The site on this cyclic nucleotide-binding domain-containing protein posed a problem of mixed chemistry: a long, largely helical surface with hydrophobic side chains lying among charged ones. A binder had to cover the greasy patches while accommodating polar groups that are costly to take out of water.

Target sequence: MSIEDDVALLARVPTLRLLGEQALRMLAIGSEQRDFARGDVMFNAGEPADAGYVVQRGSFQITMEDGGFHETVARPGDLIGELALVMPMRRPSTAVALEYSSAVRIARSLFQRVLESDPVAARRLRDEFAARTSQVAHDIIMVGSKLSS

The starting minibinder had 70 residues and met the target with two helices: PTKEELKKIQKALLDFQKFALKDLNSILDEYEANGKDPEIAIKLWATAVVYLDALEAGKKAFIEEVKKLN

Predicted complex (target, then binder):
Amino acid sequence: MSIEDDVALLARVPTLRLLGEQALRMLAIGSEQRDFARGDVMFNAGEPADAGYVVQRGSFQITMEDGGFHETVARPGDLIGELALVMPMRRPSTAVALEYSSAVRIARSLFQRVLESDPVAARRLRDEFAARTSQVAHDIIMVGSKLSS
Amino acid sequence: PTKEELKKIQKALLDFQKFALKDLNSILDEYEANGKDPEIAIKLWATAVVYLDALEAGKKAFIEEVKKLN
């Protein structure tokens, strides 16, 4: 996969897109692809977590340790283990490949270095958040106009 | 929900959007006031993620309920 293909994949994740193109390139360059055969375990519930995974190809079944909800399936463009990017934690779920799959692994240390490398990145992130949530508000207003009678 | 209840839900969602942006601005101010501490930048990103997910979920639910009134 080219760096441009990896950037495009990462940009499909709405929360990673908040970081902007420069940060996404740095994540793509520093991340690693992992391949999985059907039935391979990406991680087990209870394990120390130090990375998030963006599904590139295939699918993964996500099963929560407590069993308190239905199983979910992660598909290309989904980010598994998002909170592990920002804080030490244990996996609350087990992720298992349902078929031949691949994912881009983003280590927490890489994520931290990317945020540290650009002193204006925080302001850029706030600006992207403002733009995105302004669109959400606009959509709510437009739909809500049907309530005016 | 009734039309009136949906109007209240709409107002709550719009108020939440304003609150979320205000909270993020406060965290950005903290970041800049504390030597651009990378831990505060991480807090900013994590907070933005939580708020965006909540707003998107709220929008989706609101749209679905308004469609039922048609």

All structures and outcomes here were computational predictions, assessed at the interface rather than measured. Each mutant was compared with the parent, the best design up to that point. Mutated positions always belong to the binder.

## Mutant 1

p.Glu56Gly and p.Phe62Asn altered helix 2, where Glu56 grazed target Arg132 and Val136, and Phe62 covered target Ile140, Val143, Gly144 and Leu147. The mutant greatly underperformed in silico. No reliable pose emerged, perhaps because asparagine sacrificed hydrophobic packing, glycine loosened the helix, or both.

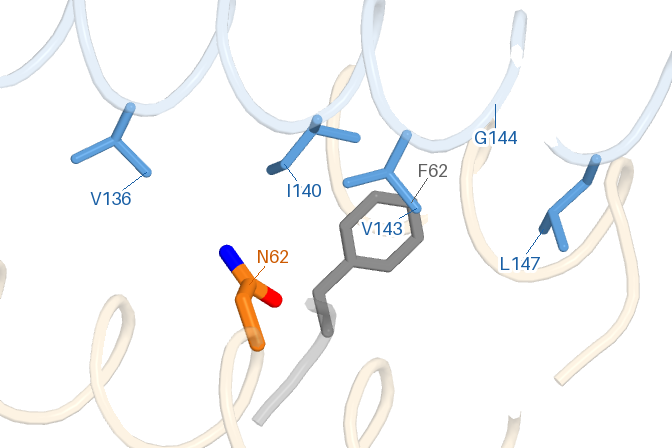
p.Phe62Asn, with the old side chain gray, the new one orange, and target residues including Ile140, Val143 and Leu147 blue. In every panel, a dashed line is a polar contact in that particular model; the description keeps to bonds found in a majority of the models.

## Mutant 2

p.Ala20Val enlarged a contact with target Phe129. Alongside it, p.Trp45Phe replaced an indole that hydrogen-bonded to the target's Thr15 backbone in a pocket lined by Leu19, Glu82, Val86, Phe111 and Leu125. Predicted affinity hardly moved. Val20 still met Phe129, and Phe45 lost the hydrogen bond but kept much of the packing, which apparently sufficed.

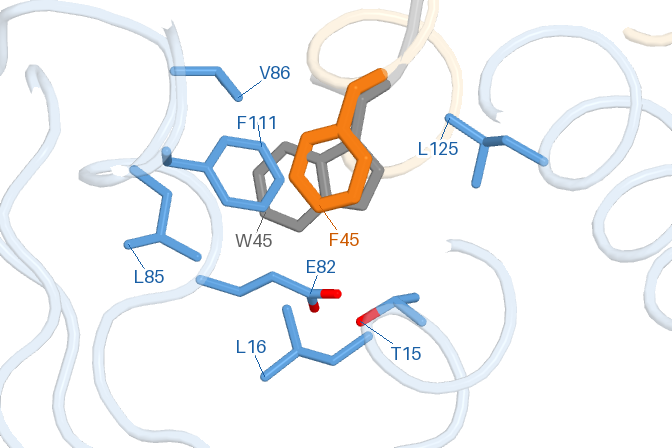
p.Trp45Phe among target Thr15, Val86, Phe111 and Leu125.

## Mutant 3

p.Lys7Trp replaced a lysine hydrogen-bonded to the target's Leu147 backbone, and p.Asp53Asn neutralized a charge near target Glu82. The pair matched the parent in silico. Asn53 gained a hydrogen bond to Glu82 while Trp7 kept only packing, possibly an even trade.

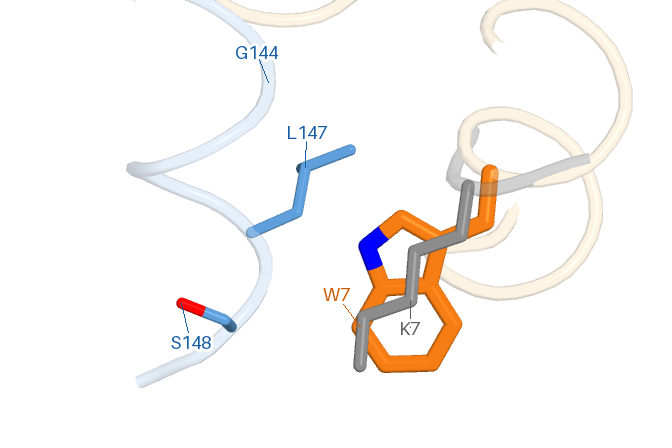
p.Lys7Trp beside target Gly144, Leu147 and Ser148.

## Mutant 4

p.Leu55Gln changed a contact with target Thr133, and p.Val66Leu one with target Val143, Lys146 and Leu147. Expected affinity stayed level. Both kept their partners, and Gln55 added a hydrogen bond to Thr133 that may only have repaid the cost of shedding water.

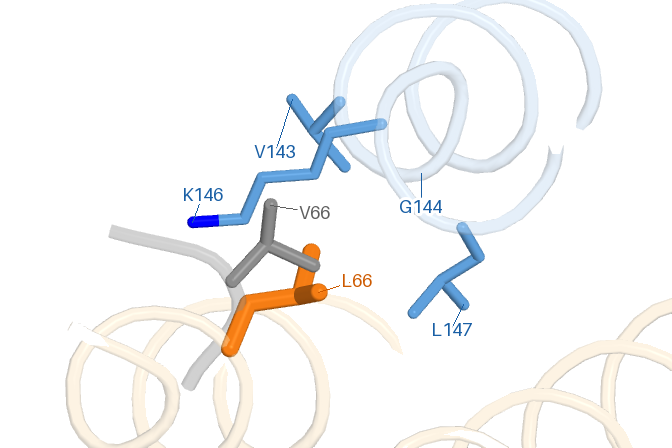
p.Val66Leu near target Val143, Lys146 and Leu147.

## Mutant 5

p.Trp45Asn replaced the pocket indole, while p.Lys59Arg exchanged the salt-bridge partner of target Asp139. Together they were expected to reduce affinity sharply. Arg59 preserved the bridge, but Asn45 reached only target Phe111 and Leu125, making an underfilled hydrophobic pocket the likelier cause.

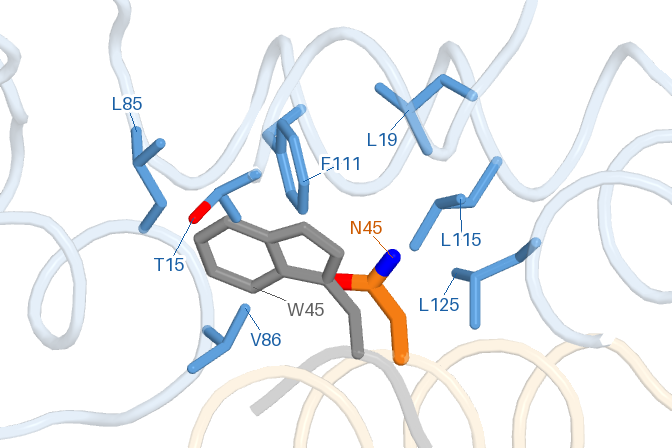
p.Trp45Asn among target Thr15, Val86, Phe111 and Leu125.

## Mutant 6

p.Gln10Tyr and p.Leu44Tyr introduced rings where Gln10 touched target Ile140 and Leu44 touched target Ala122 and Leu125. In silico, this mutant underperformed by a wide margin. It could not be placed with confidence, so crowding by either ring remained a guess.

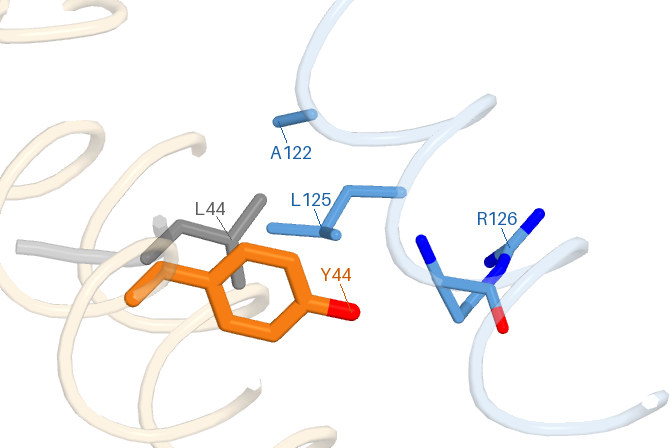
p.Leu44Tyr with target Ala122, Leu125 and Arg126.

## Mutant 7

p.Trp45Ala and p.Ala48Trp moved the indole one helical turn, from the pocket to a position facing target Phe129. The move was expected to reduce affinity. Trp48 contacted target Leu125, Glu128, Phe129 and Arg132, while Ala45 retained only target Val86. The added packing seemingly could not repay an emptied pocket.

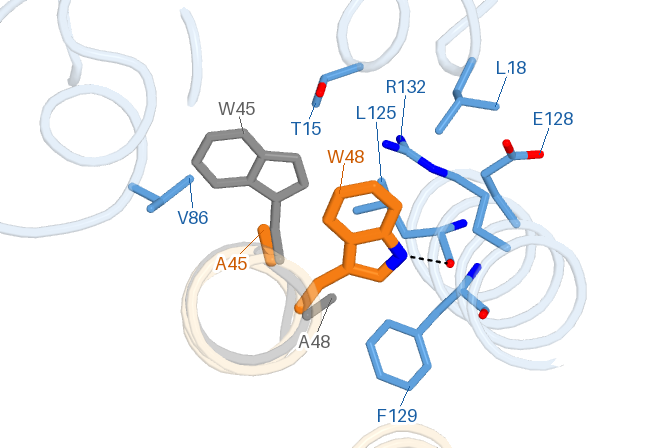
p.Trp45Ala and p.Ala48Trp near target Val86, Leu125 and Phe129.

## Mutant 8

p.Glu32Leu replaced the salt-bridge partner of target Arg123, and p.Trp45Phe again shrank the pocket ring. This combination underperformed in silico. The bridge and the hydrogen bond to target Thr15 both vanished. Since Phe45 had been tolerated earlier, Leu32 or the combined loss was probably responsible.

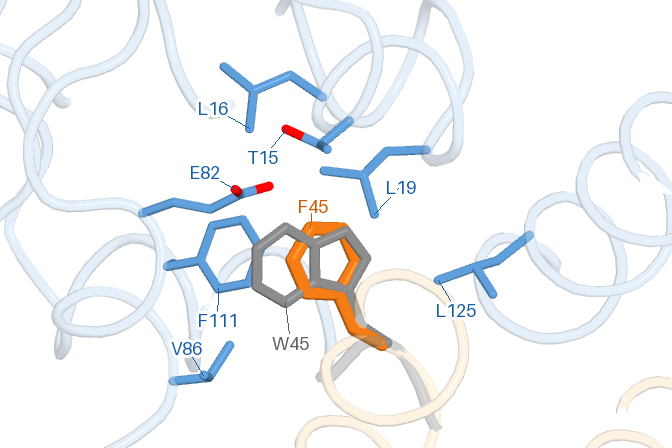
p.Trp45Phe among target Leu19, Val86, Phe111 and Leu125.

## Mutant 9

p.Trp45Tyr swapped the pocket indole for a phenol, and p.Val50Ile enlarged a residue with no consistent target contact. The mutant outperformed the parent in silico, and both mutations were carried forward. Tyr45 kept most of the packing and the bond to target Thr15, adding a hydrogen bond to target Glu82. Its hydroxyl plausibly suited the pocket's polar edge, although Ile50, still without a partner, could have helped indirectly.

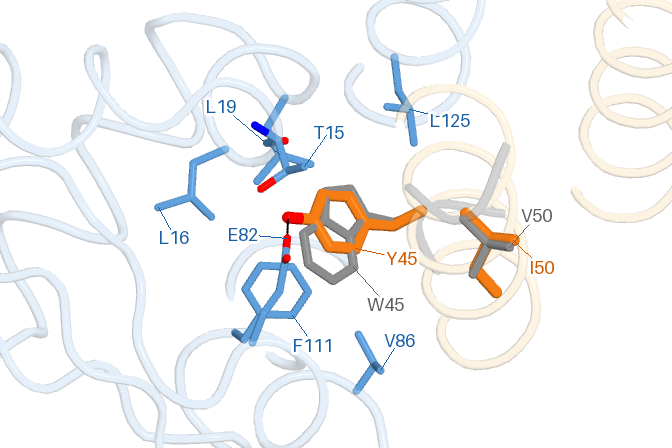
p.Trp45Tyr and p.Val50Ile with target Thr15, Glu82, Val86 and Phe111.

## Mutant 10

p.Leu24Ile reshaped a contact with target Phe129, while p.Leu52Arg put a charge where leucine had touched target Leu18 and Arg132. The pair was expected to enhance affinity, and this mutant became the parent.

Ile24 now also reached target Arg126. Arg52 formed a salt bridge with target Glu82, hydrogen-bonded to target Thr15 and lay against Phe129. Charge pairing was a likely benefit, though neither mutation was tested alone. In this parent, binder Tyr45 no longer made its hydrogen bonds, and binder Ile50 and Glu56 engaged target Leu83 and Arg132, respectively.

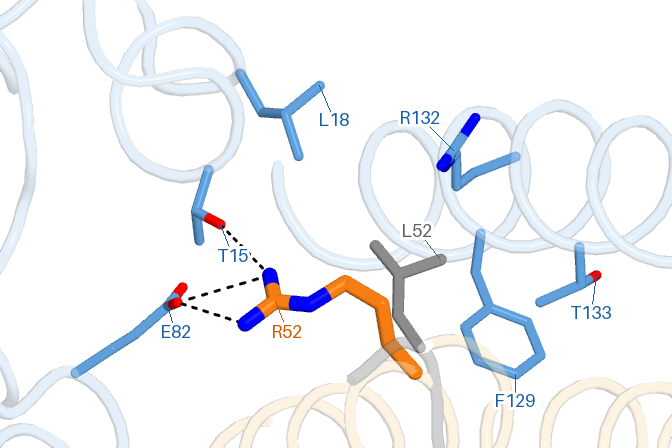
p.Leu52Arg among target Thr15, Glu82, Phe129 and Arg132.

## Mutant 11

p.Tyr45Phe removed the pocket ring's hydroxyl, and p.Glu56Gln neutralized the salt-bridge partner of target Arg132. No clear change in affinity was predicted. Phe45 stayed in the pocket while Gln56 lost contact, suggesting that neither hydroxyl nor bridge was essential in this parent.

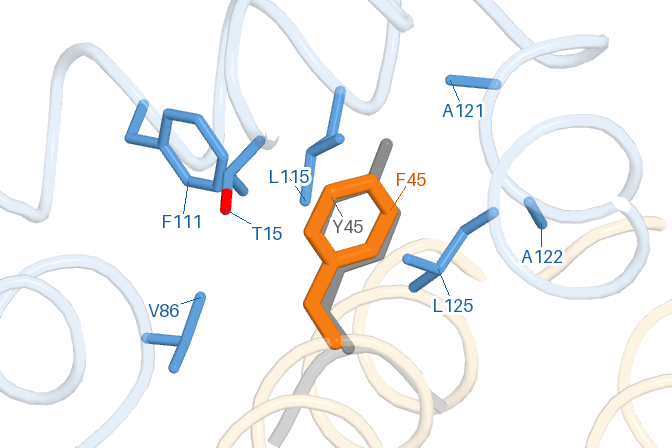
p.Tyr45Phe among target Thr15, Phe111, Leu115 and Leu125.

## Mutant 12

p.Gln10Met replaced a glutamine hydrogen-bonded to the target's Ile140 backbone, accompanied by p.Tyr45Phe in the pocket. The result was comparable to the parent in silico. Met10 rested against target Ile140 and Gly144, perhaps substituting packing for the lost bond, and Phe45 sat as before.

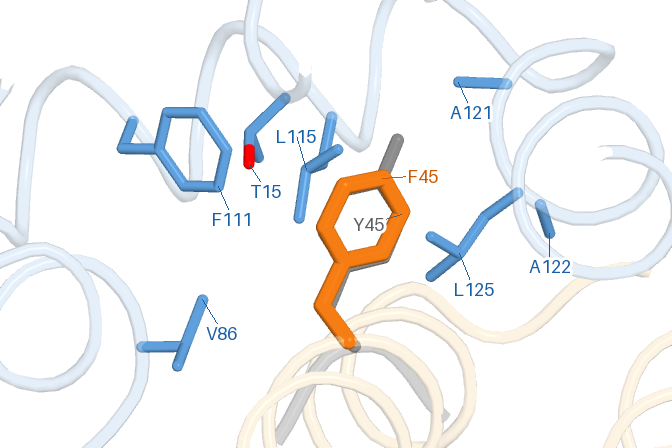
p.Tyr45Phe near target Phe111, Leu115, Ala121 and Leu125.

## Mutant 13

p.Glu32Gln removed the charge paired with target Arg123, and p.Ala48Tyr enlarged a contact with target Leu125 and Phe129. Modelled affinity held steady. Tyr48 added packing and a hydrogen bond to target Glu128, possibly offsetting the broken bridge. Position 48 could evidently accept a ring with the pocket still filled.

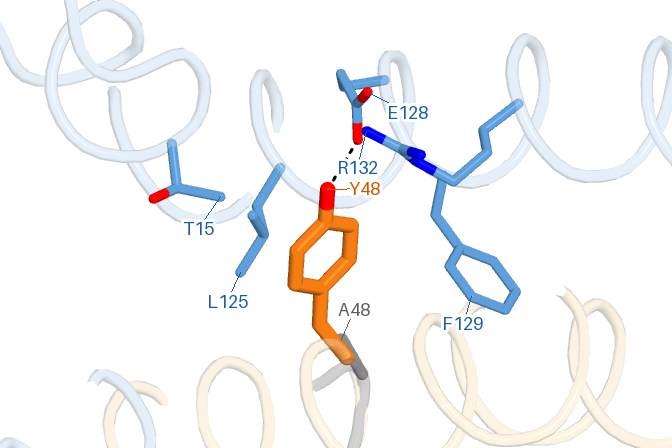
p.Ala48Tyr beside target Thr15, Leu125, Glu128 and Phe129.

## Mutant 14

p.Glu56Lys reversed the charge facing target Arg132, while p.Phe62Trp enlarged the ring on the target's Ile140 patch. Computationally, mutant and parent were about equal. Lys56 made no lasting contact, and Trp62 kept every partner except target Leu147, apparently covering enough hydrophobic surface.

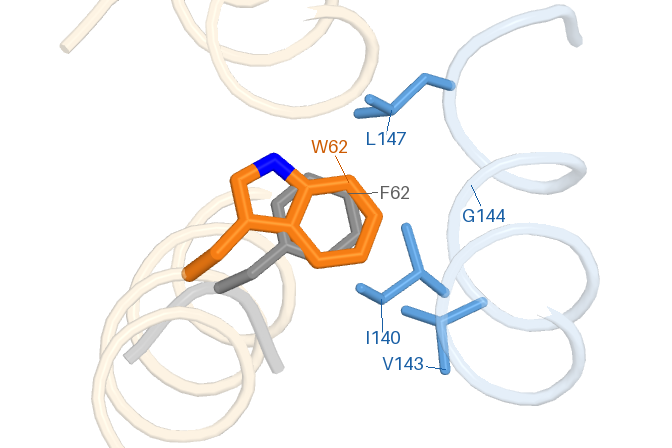
p.Phe62Trp with target Ile140, Val143, Gly144 and Leu147.

## Mutant 15

p.Val49Lys replaced a valine touching target Glu82 and Leu83, and p.Phe62His changed the ring on the target's Ile140 patch. These mutations were expected to reduce affinity. Lys49 gained a salt bridge with Glu82, but His62 only skimmed the patch. The smaller, more polar ring was the likelier liability.

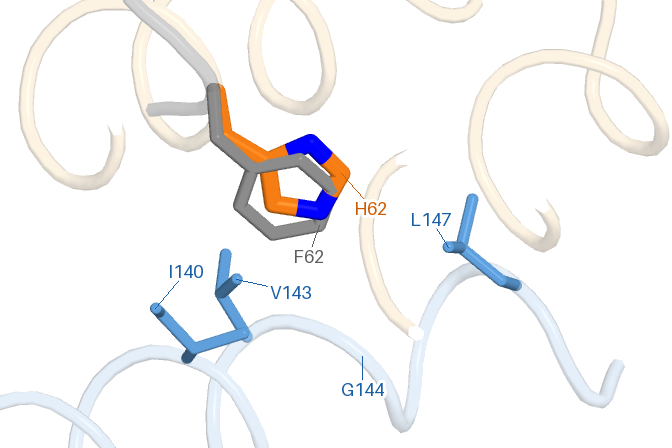
p.Phe62His near target Ile140, Val143 and Leu147.

## Mutant 16

p.Lys3Arg changed a residue brushing the target's C-terminal end, and p.Lys59Arg revisited the bridge to target Asp139. Predicted affinity remained similar. Arg59 kept that bridge, and Arg3 hydrogen-bonded to the backbone of target Lys146 and Leu147, where competition from water may have limited any gain.

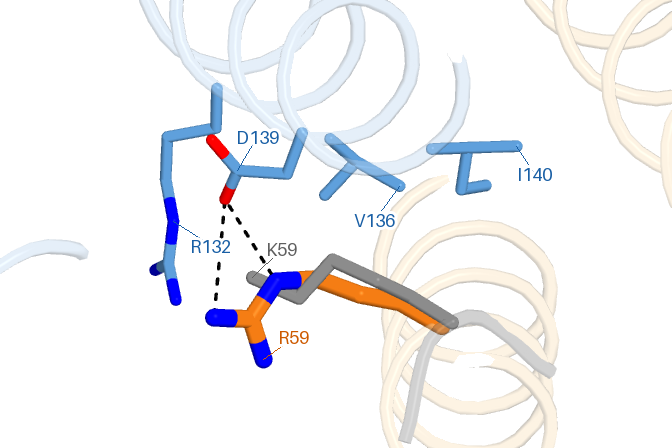
p.Lys59Arg beside target Arg132, Val136, Asp139 and Ile140.

## Mutant 17

p.Ile24Val shortened a side chain touching target Arg126 and Phe129, while p.Lys43Glu reversed a charge with no regular target partner. The mutant performed much like the parent in silico. Val24 kept both contacts and Glu43 made none, which probably explained the tolerance.

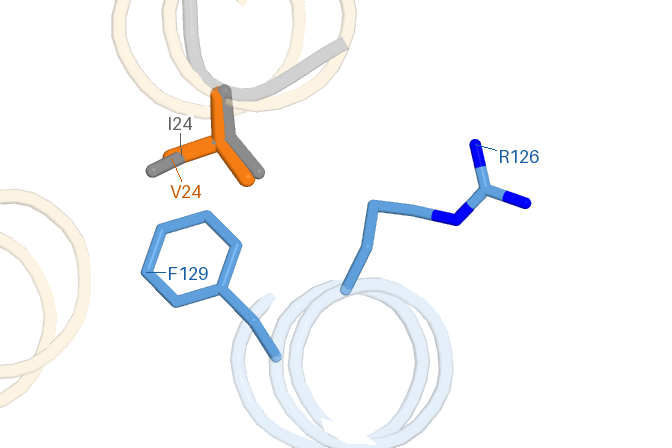
p.Ile24Val beside target Arg126 and Phe129.

## What the predictions favored

Mutant 10 was the best design overall and far outperformed the start in silico, carrying p.Leu24Ile, p.Trp45Tyr, p.Val50Ile and p.Leu52Arg.

Final sequence: PTKEELKKIQKALLDFQKFALKDINSILDEYEANGKDPEIAIKLYATAVIYRDALEAGKKAFIEEVKKLN

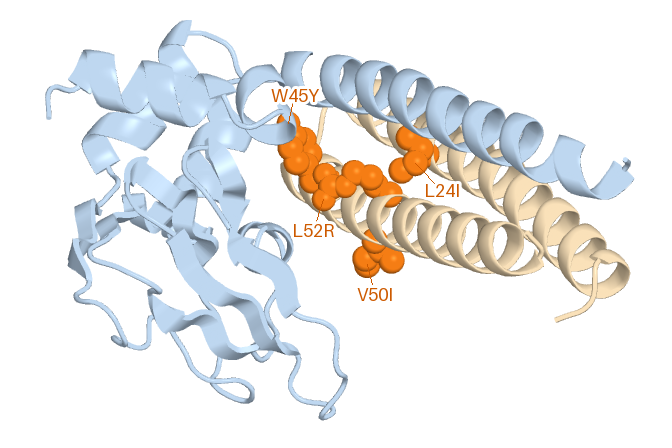
The final complex, with the target pale blue, the binder pale orange and side chains differing from the start as orange spheres.

The predictions favored two aromatic anchors on the binder's second helix. Position 45 needed a ring against target Phe111 and Leu125, with tyrosine in the best design and phenylalanine a workable alternative. Position 62 suited phenylalanine or tryptophan over target Ile140 and Val143. Between them, the favored design paired Arg52 with target Glu82, while an aliphatic residue at position 24 on helix 1 met target Arg126 and Phe129. Either lysine or arginine at position 59 could pair with target Asp139.

Because mutations came in pairs, these individual preferences remained inferences. The predictions argued against alanine or asparagine at binder position 45, asparagine or histidine at 62, tyrosines at 10 and 44 together, and Leu32 combined with Phe45. Extra polar contacts elsewhere did not rescue designs in which either anchor had lost its packing.